# Shaping a minibinder against a hemerythrin HHE domain protein

The target was the hemerythrin HHE cation binding domain protein from Peptoniphilaceae.

Target sequence: MYGIKVLEEEHDNILRFTTFIHGAIGEVLEGNRDIIKEVPAMIDFVRNYADAHHHGKEELILFNYMLEDLGPVAEKVVRQGMLVEHDQARHIISSLEENYVAYEQDPSTAKLVDVVGLLYNYAFLLEAHASRENTVVYPFAEKNLSAERLEAVNKETEDFEEEHRERREYYLRELERLEKTLKHGKNH

Starting binder: MEEELRRRLEELQREAEEEGDLSIDDMLAVAEYYIDHGDFEAALEWLDMAEAWIREARAARAR

This is the structural model for those sequences.
């Protein structure tokens, strides 16, 4: 269905981003620290695309209906699972921002380890998170929400995508730009 | 049928504890939902998927 297909496509873009993160870490480990200058842009992408656009849409639309209608299984999978991980991702990004600022003010190997480690932690969390949503959460929701609820998800998703079209388009161009900063350019 | 499926569910839940994989745990929660609602065909599908994931995780460790 449309609403879930949009979310799955956004996962593809998020996984492009986490693939970029792995490439960036690889460059740092090989001695090229120039990519660390892009950490503010990485944070900006996460906060506006992965979080506000993608996770915000889930929380506002699909997950809201699942929590209303699907009982204890939605409490476990969504409230205690997915929403907790959304908050964990936000905490990782806040920590990354603080450590990036500290690194830029007074660089050291220990601070660089913290920046790289937080980048990896984010990528690892999001890769597992997206896989679980695609494999379990979305299929379960699509099968078990009523036709009326699924139509509401589709309509509200359509409105959300139109309302935030410029944000979506901007951050997808930013993702492409970030990918091109890697020395190989096609390292996915 | 229900009693058989619940016994299999409990067995897979014990095996899943060794894996620490939230995907497996959620698959089993979904299977339990279908058992509770009398959709035993769907329950079987989710139990089969959870078992396959457990087996793959074990195979990866053995390598």
């Amino acid at each position: 269905m449309y609403g879930i297909k949009v979310l799955e496509e956004e996962h593809d873009n998020i996984l492009r981003f986490t693939t970029f993160i792995h490439g960036a870490i690889g460059e740092v480990l090989e001695g090229n620290r120039d990519i660390i200058k892009e950490v503010p842009a990485m944070i900006d992408f996460v906060r506006n695309y992965a979080d506000a656009h993608h996770h915000g849409k889930e929380e506002l639309i699909l997950f809201n209906y699942m929590l209303e209608d699907l009982g204890p299984v939605a409490e476990k999978v969504v409230r205690q699972g997915m929403l907790v991980e959304h908050d964990q991702a936000r905490h990782i990004i806040s920590s990354l921002e603080e450590n990036y600022v500290a690194y830029e003010q007074d660089p050291s190997t220990a601070k660089l380890v913290d920046v790289v480690g937080l980048l990896y932690n984010y990528a690892f969390l999001l890769e597992a998170h997206a896989s679980r949503e695609n494999t379990v959460v979305y299929p379960f929701a699509e099968k078990n929400l009523s036709a009326e609820r699924l139509e509401a998800v589709n309509k509200e998703t359509e409105d959300f995508e139109e309302e935030h079209r410029e944000r979506r388009e901007y951050y997808l161009r930013e993702l492409e730009r970030l990918e091109k900063t890697l020395k190989h350019g096609k390292n996915h | 049928m229900e009693e058989e499926l619940r016994r299999r569910l409990e067995e897979l839940q014990r095996e899943a504890e060794e894996e620490g994989d939230l995907s497996i745990d959620d698959m089993l929660a979904v299977a339990e939902y279908y058992i509770d609602h009398g959709d035993f065909e769907a329950a079987l599908e989710w139990l089969d998927m959870a078992e396959a994931w457990i087996r793959e995780a074990r195979a990866a460790r053995a390598r």

All structures and changes in binding described here were predicted, with nothing measured at the bench.

## The start of helix 2

The first mutant changed the binder's leucine 22 to methionine, serine 23 to threonine and aspartate 39 to leucine. Leu22 and Ser23 had rested against the target's Arg132, while Asp39, in a loop, had grazed its Lys143. The result was a large predicted loss. Met22 still reached Arg132, but the binder shifted, leaving Thr23 in only faint contact and Leu39 without a steady partner. No single swap could be blamed, and the starting design remained the parent.

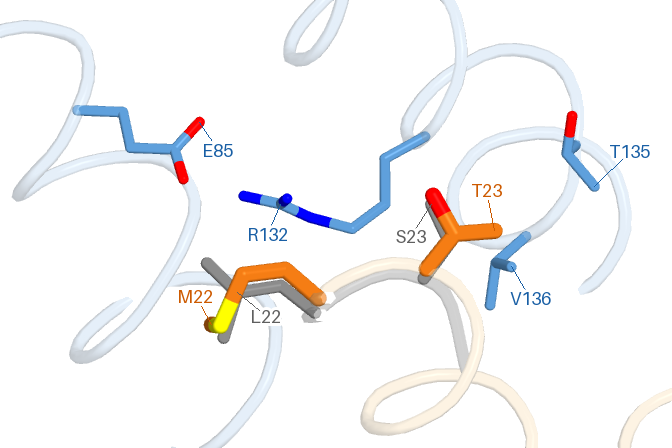
Serine 23 to threonine and leucine 22 to methionine, with old side chains in gray, new ones in orange and the target's Glu85, Arg132, Thr135 and Val136 in blue. Throughout, dashed lines are the polar contacts of just the one model drawn; the text follows the consensus of the predictions, so the two can differ.

Next, serine 23 to threonine was tried alone, at the same spot beside the target's Arg132. Predicted binding improved, and this mutant became the parent. Thr23 kept the same partner, so its extra methyl group may simply have made a snugger fit. The earlier loss therefore seemed to involve Met22, Leu39 or the combination.

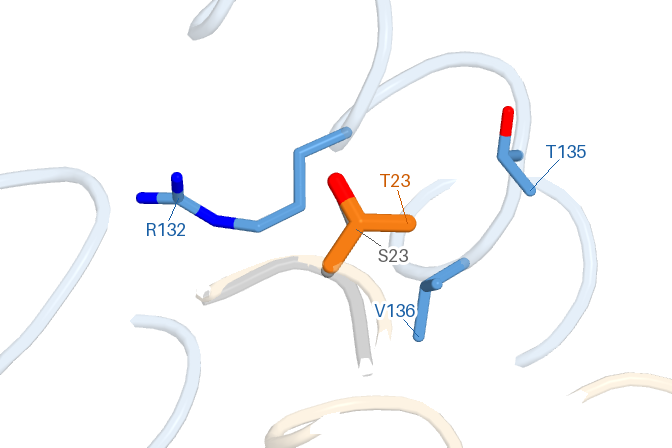
Serine 23 to threonine beside the target's Arg132, Thr135 and Val136.

## Around the target's Thr135 and Val136

Methionine 27 to glutamate replaced a binder side chain that lay against the target's Val136. This reduced predicted binding. Glu27 only brushed the target's Thr135 and Val136, probably because a carboxylate prefers water to the greasy surface that methionine had covered.

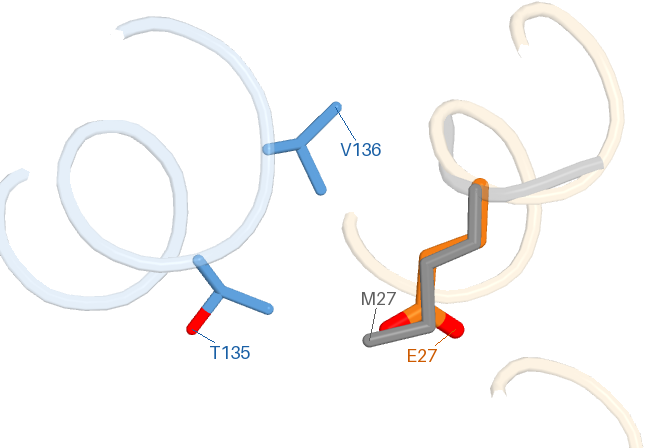
Methionine 27 to glutamate near the target's Thr135 and Val136.

Another mutant combined aspartate 25 to threonine, aspartate 26 to glycine and alanine 42 to lysine. Asp26 had formed salt bridges with the target's Lys76 and Arg132 and touched its Val77 and Val136. Asp25 and Ala42 had only skimmed the target's Lys76 and Lys143, respectively. Predicted binding fell sharply, and the binder could no longer be placed reliably. Glycine removed a well-connected side chain and may have loosened the helix, while Lys42 may have repelled Lys143.

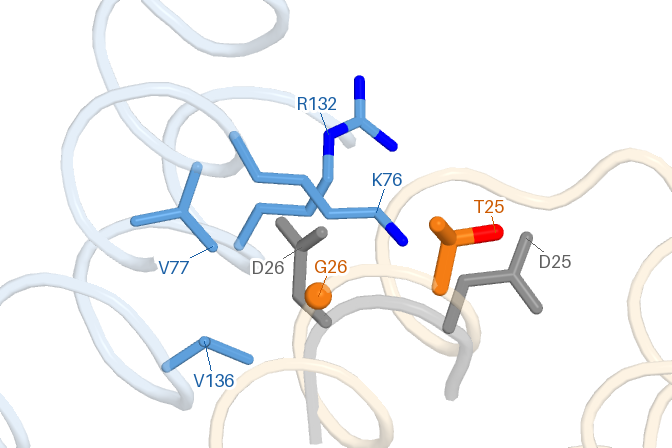
Aspartate 26 to glycine and aspartate 25 to threonine, with the target's Lys76, Val77, Arg132 and Val136.

On the binder's helix 3, tryptophan 53 to serine exchanged a ring that leaned on the target's Thr135. The swap brought a predicted loss. Ser53 made no lasting contact, presumably being too short to span the gap.

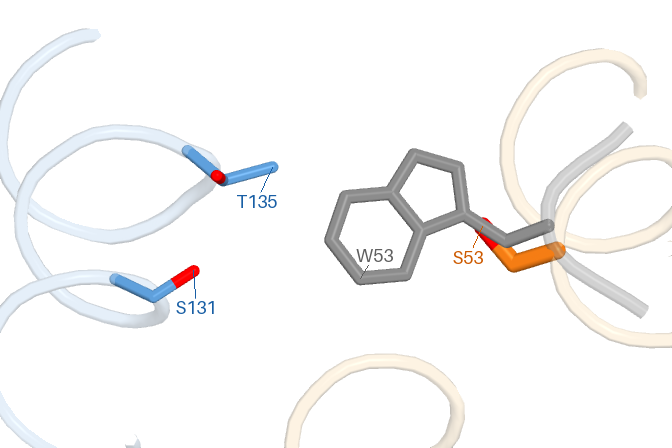
Tryptophan 53 to serine near the target's Ser131 and Thr135.

Threonine 23 to serine was then combined with histidine 37 to asparagine and tryptophan 46 to tyrosine. Thr23 had touched the target's Arg132 and Trp46 its Val136, whereas His37 had no regular partner. Predicted binding was greatly reduced. Ser23 still met Arg132, and the binder's Tyr34 gained contact with the target's Lys143, but Tyr46 only grazed the target's Val136, Pro139 and Phe140. Undoing the threonine gain probably cost something, and the smaller ring at 46 likely covered Val136 less well.

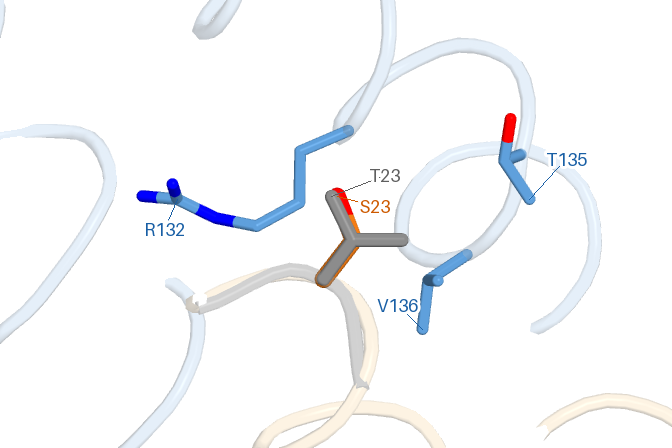
Threonine 23 to serine, with the target's Arg132, Thr135 and Val136.

## Helix 2 opposite the target's Lys76 and Val77

The next swaps were leucine 22 to isoleucine, alanine 29 to serine and alanine 42 to tyrosine. On the target, the old residues had met Arg132, Lys76 and, faintly, Lys143. A large predicted loss followed. Yet Ile22 kept its contact, Ser29 added a hydrogen bond to Lys76, and Tyr42 settled against Lys143. The binder's Tyr34 did lose the target's Phe140, so disturbed aromatic packing may have outweighed the additions.

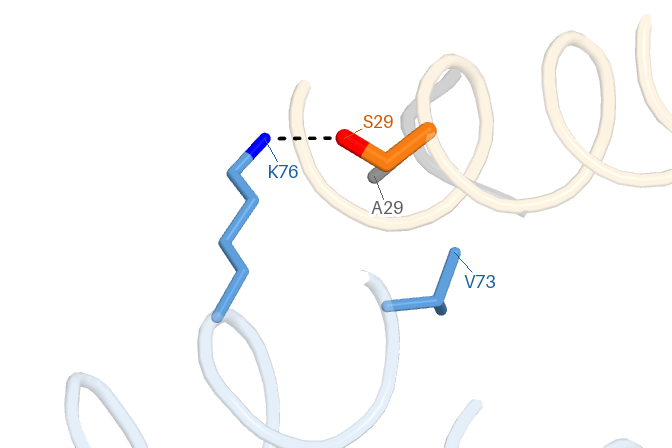
Alanine 29 to serine beside the target's Val73 and Lys76.

Aspartate 26 to glutamate came with valine 30 to alanine and methionine 49 to lysine. Asp26 had bridged the target's Lys76 and Arg132, Val30 had sat against its Phe140, and Met49 had made no consistent contact. Predicted binding dropped steeply. Glu26 kept the Arg132 bridge and touched the target's Val77 and Val136, but lost Lys76. Ala30 still reached Phe140, though probably with less surface buried. New contacts from the binder's Tyr34 and Asp39 to the target's Lys143 did not compensate.

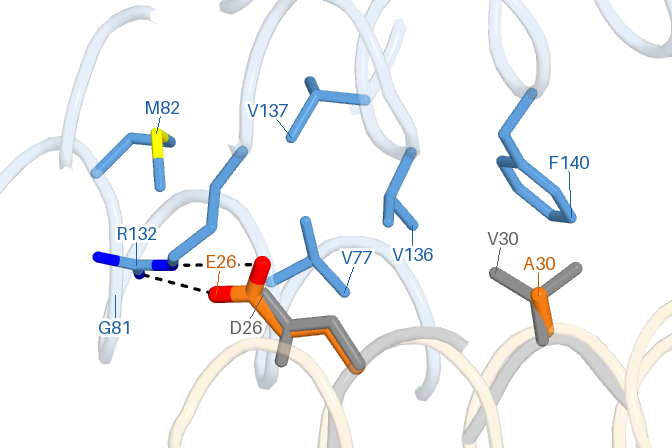
Aspartate 26 to glutamate and valine 30 to alanine, with target residues including Val77, Arg132, Val136 and Phe140.

Glutamate 15 to glutamine was paired with aspartate 26 to leucine. Glu15, on helix 1, had no steady contact, while Asp26 held its salt bridges beside the target's Val77 and Val136. The pair gave a predicted gain and became the parent. Leu26 gave up the bridges and lay against Val77. Elsewhere, Leu22 reached the target's Glu85, Thr23 hydrogen-bonded to its Arg132 and Tyr34 met its Lys143, although Trp53 left its Thr135. Position 26 was the likelier cause, since burying a charge beside valines can cost more than salt bridges repay, but that swap was not tested alone.

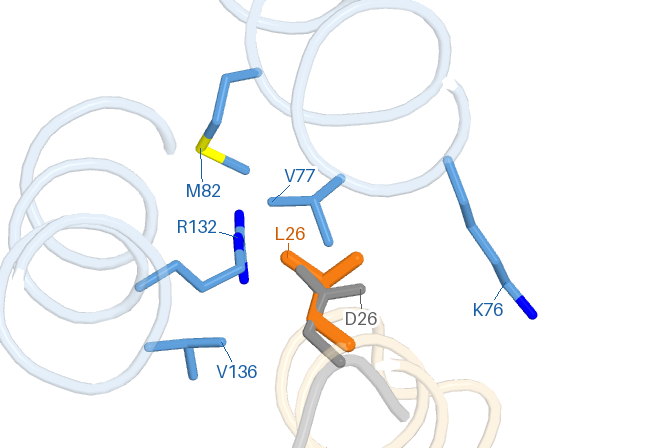
Aspartate 26 to leucine among the target's Lys76, Val77, Met82, Arg132 and Val136.

## The aromatic patch and the Arg132 contact

In this new parent, alanine 29 to valine was tried with tyrosine 34 to arginine. Ala29 had touched the target's Lys76, and Tyr34 had lain against its Phe140, Lys143 and Asn144, hydrogen-bonding to the last. The predicted loss was large. Val29 still met Lys76, and Arg34 kept the hydrogen bond, but the ring's packing vanished, as did the parent's salt bridge from Asp39 to Lys143. This suggested that the hydrogen bond alone was not enough, although the bulkier Val29 may also have contributed.

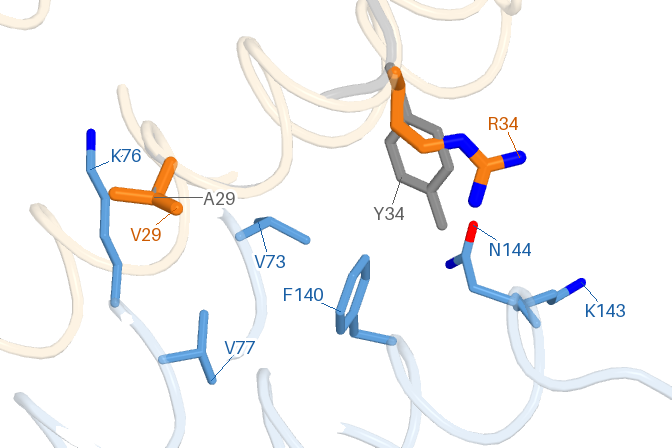
Tyrosine 34 to arginine and alanine 29 to valine, with target residues including Lys76, Phe140, Lys143 and Asn144.

The following mutant carried threonine 23 to alanine, tyrosine 33 to isoleucine and tyrosine 34 to phenylalanine. Thr23 and Tyr34 had hydrogen-bonded to the target's Arg132 and Asn144, respectively, and Tyr33 had covered its Val73, Phe140 and Asn144. Predicted binding was much reduced, with no dependable bound arrangement. Removing the hydrogen-bonding hydroxyls and an aromatic ring together plausibly weakened both ends of the helix's contact.

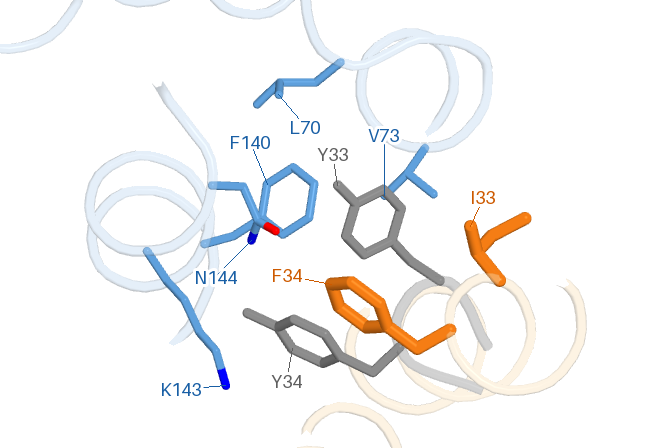
Tyrosine 33 to isoleucine and tyrosine 34 to phenylalanine near the target's Leu70, Val73, Phe140, Lys143 and Asn144.

Threonine 23 to valine, aspartate 39 to glutamate and tryptophan 46 to leucine came next. The old residues had supplied the hydrogen bond to the target's Arg132, a salt bridge to its Lys143 and cover for its Val136. This produced a large predicted loss and left the binder's position uncertain. Valine has threonine's shape without its hydroxyl, and leucine is much smaller than tryptophan, so either could have been responsible.

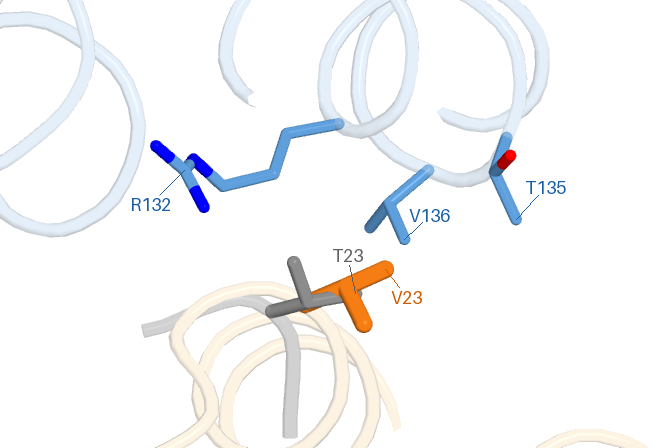
Threonine 23 to valine beside the target's Arg132, Thr135 and Val136.

## The Lys143 edge and the central face

One mutant joined glutamine 15 to glutamate, histidine 37 to asparagine and alanine 42 to serine. Of the old residues, only Ala42 had even grazed the target, at Lys143. Predicted binding was essentially unchanged, and the parent was kept. Ser42 hydrogen-bonded to Lys143 while the binder's Tyr34 and Asp39 lost hold of it, perhaps an even trade. Restoring Glu15 without evident cost also supported Leu26 as the source of the earlier gain.

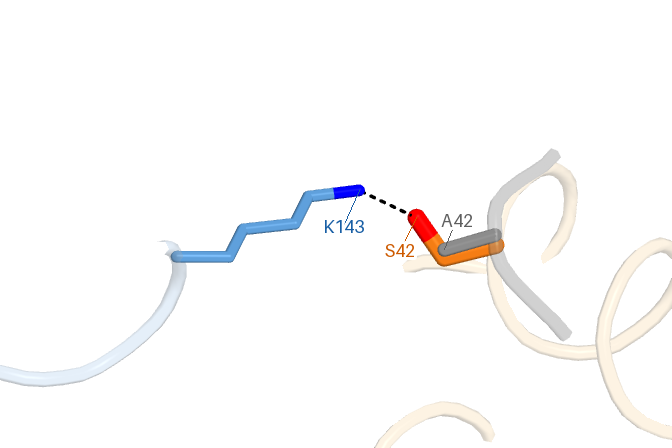
Alanine 42 to serine next to the target's Lys143.

Threonine 23 to tryptophan, valine 30 to tryptophan and tryptophan 46 to valine altered the residues touching the target's Arg132, Phe140 and Val136, respectively. Predicted binding suffered heavily, and no trustworthy complex emerged. The big rings may have crowded helix 2 away from the target, while Val46 probably left a gap.

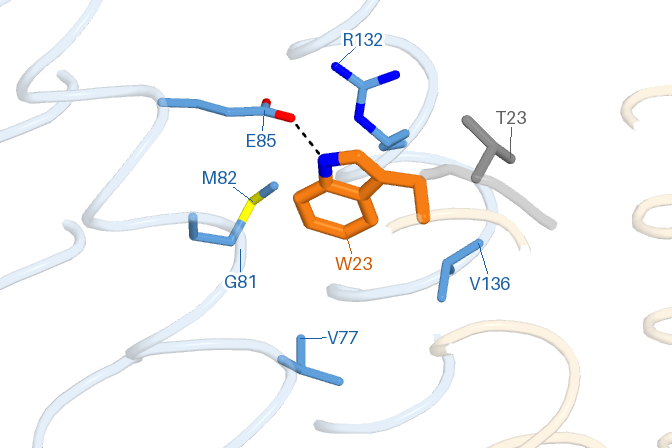
Threonine 23 to tryptophan, with the target's Val77, Gly81, Met82, Glu85, Arg132 and Val136.

Leucine 26 to isoleucine was combined with aspartate 39 to glutamate and alanine 42 to aspartate. Leu26 had touched the target's Val77, Asp39 had paired with its Lys143, and Ala42 had brushed that lysine. Predicted binding improved, and all three swaps passed into the parent. Ile26 contacted the target's Val77, Arg132 and Val136, and Leu22 reached its Gly81. Asp42 took over the Lys143 salt bridge, while Glu39 had no steady partner and Tyr34 lost that lysine. A better-fitting branch at 26, a better-placed charge at 42, or both could explain the gain.

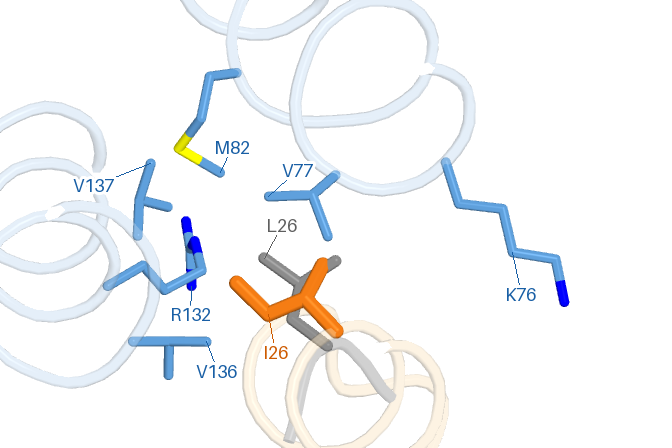
Leucine 26 to isoleucine among the target's Lys76, Val77, Met82, Arg132, Val136 and Val137.

Methionine 27 to leucine revisited a binder residue resting on the target's Val136. The outcome was a predicted loss, so Met27 stayed. Leu27 touched the same valine, and the contacts did not explain the difference. Since glutamate had also fallen short, the site may suit a chain that is both nonpolar and flexible.

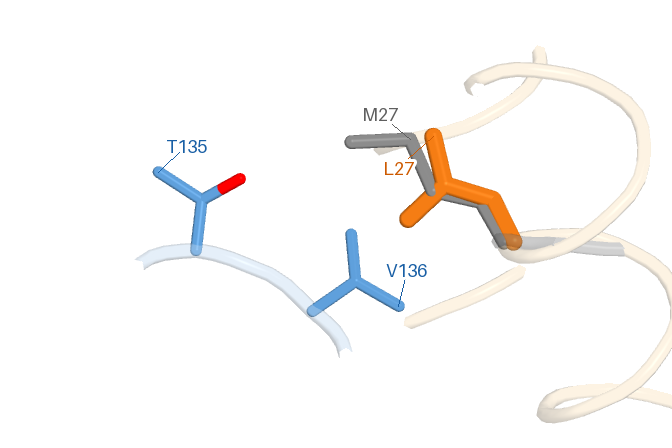
Methionine 27 to leucine near the target's Thr135 and Val136.

## The whole interface

The best design showed a large predicted gain over the start and a confidently modelled interface. It carried glutamate 15 to glutamine, serine 23 to threonine, aspartate 26 to isoleucine, aspartate 39 to glutamate and alanine 42 to aspartate.

Final binder: MEEELRRRLEELQRQAEEEGDLTIDIMLAVAEYYIDHGEFEDALEWLDMAEAWIREARAARAR

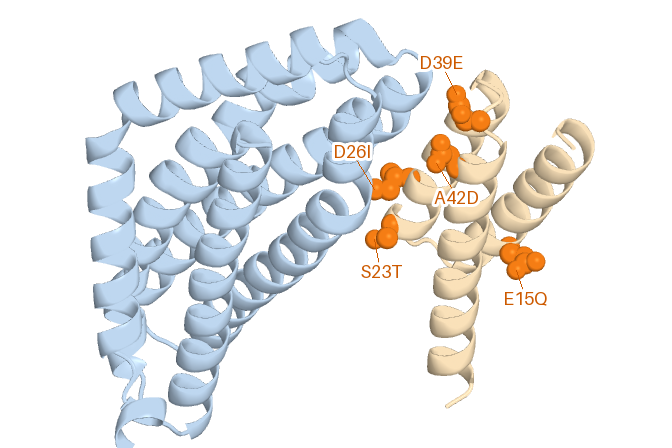
The final complex, with the target in pale blue, the binder in pale orange and side chains that differ from the start as orange spheres.

The predictions favored a largely nonpolar face on the binder's helix 2, with polar contacts around it. At its center were a branched hydrophobic residue at 26 against the target's Val77, methionine at 27 on its Val136 and valine at 30 on its Phe140. At one end, Leu22 and Thr23 held the target's Arg132, with threonine preferred to serine. At the other, Tyr33 and Tyr34 covered its Phe140 and Asn144. Trp46 added cover for Val136 from helix 3, and the acidic Glu32 and Asp42 paired with the target's Lys76 and Lys143.

Single swaps argued against glutamate or leucine at 27 and serine at 53, although Trp53 later lost its target contact. The predictions also disfavored mutants that shrank Trp46, replaced the tyrosines, changed Leu22 or Ala29, resized Val30 or put glycine at 26. Those swaps always came with others, so each is a less certain warning.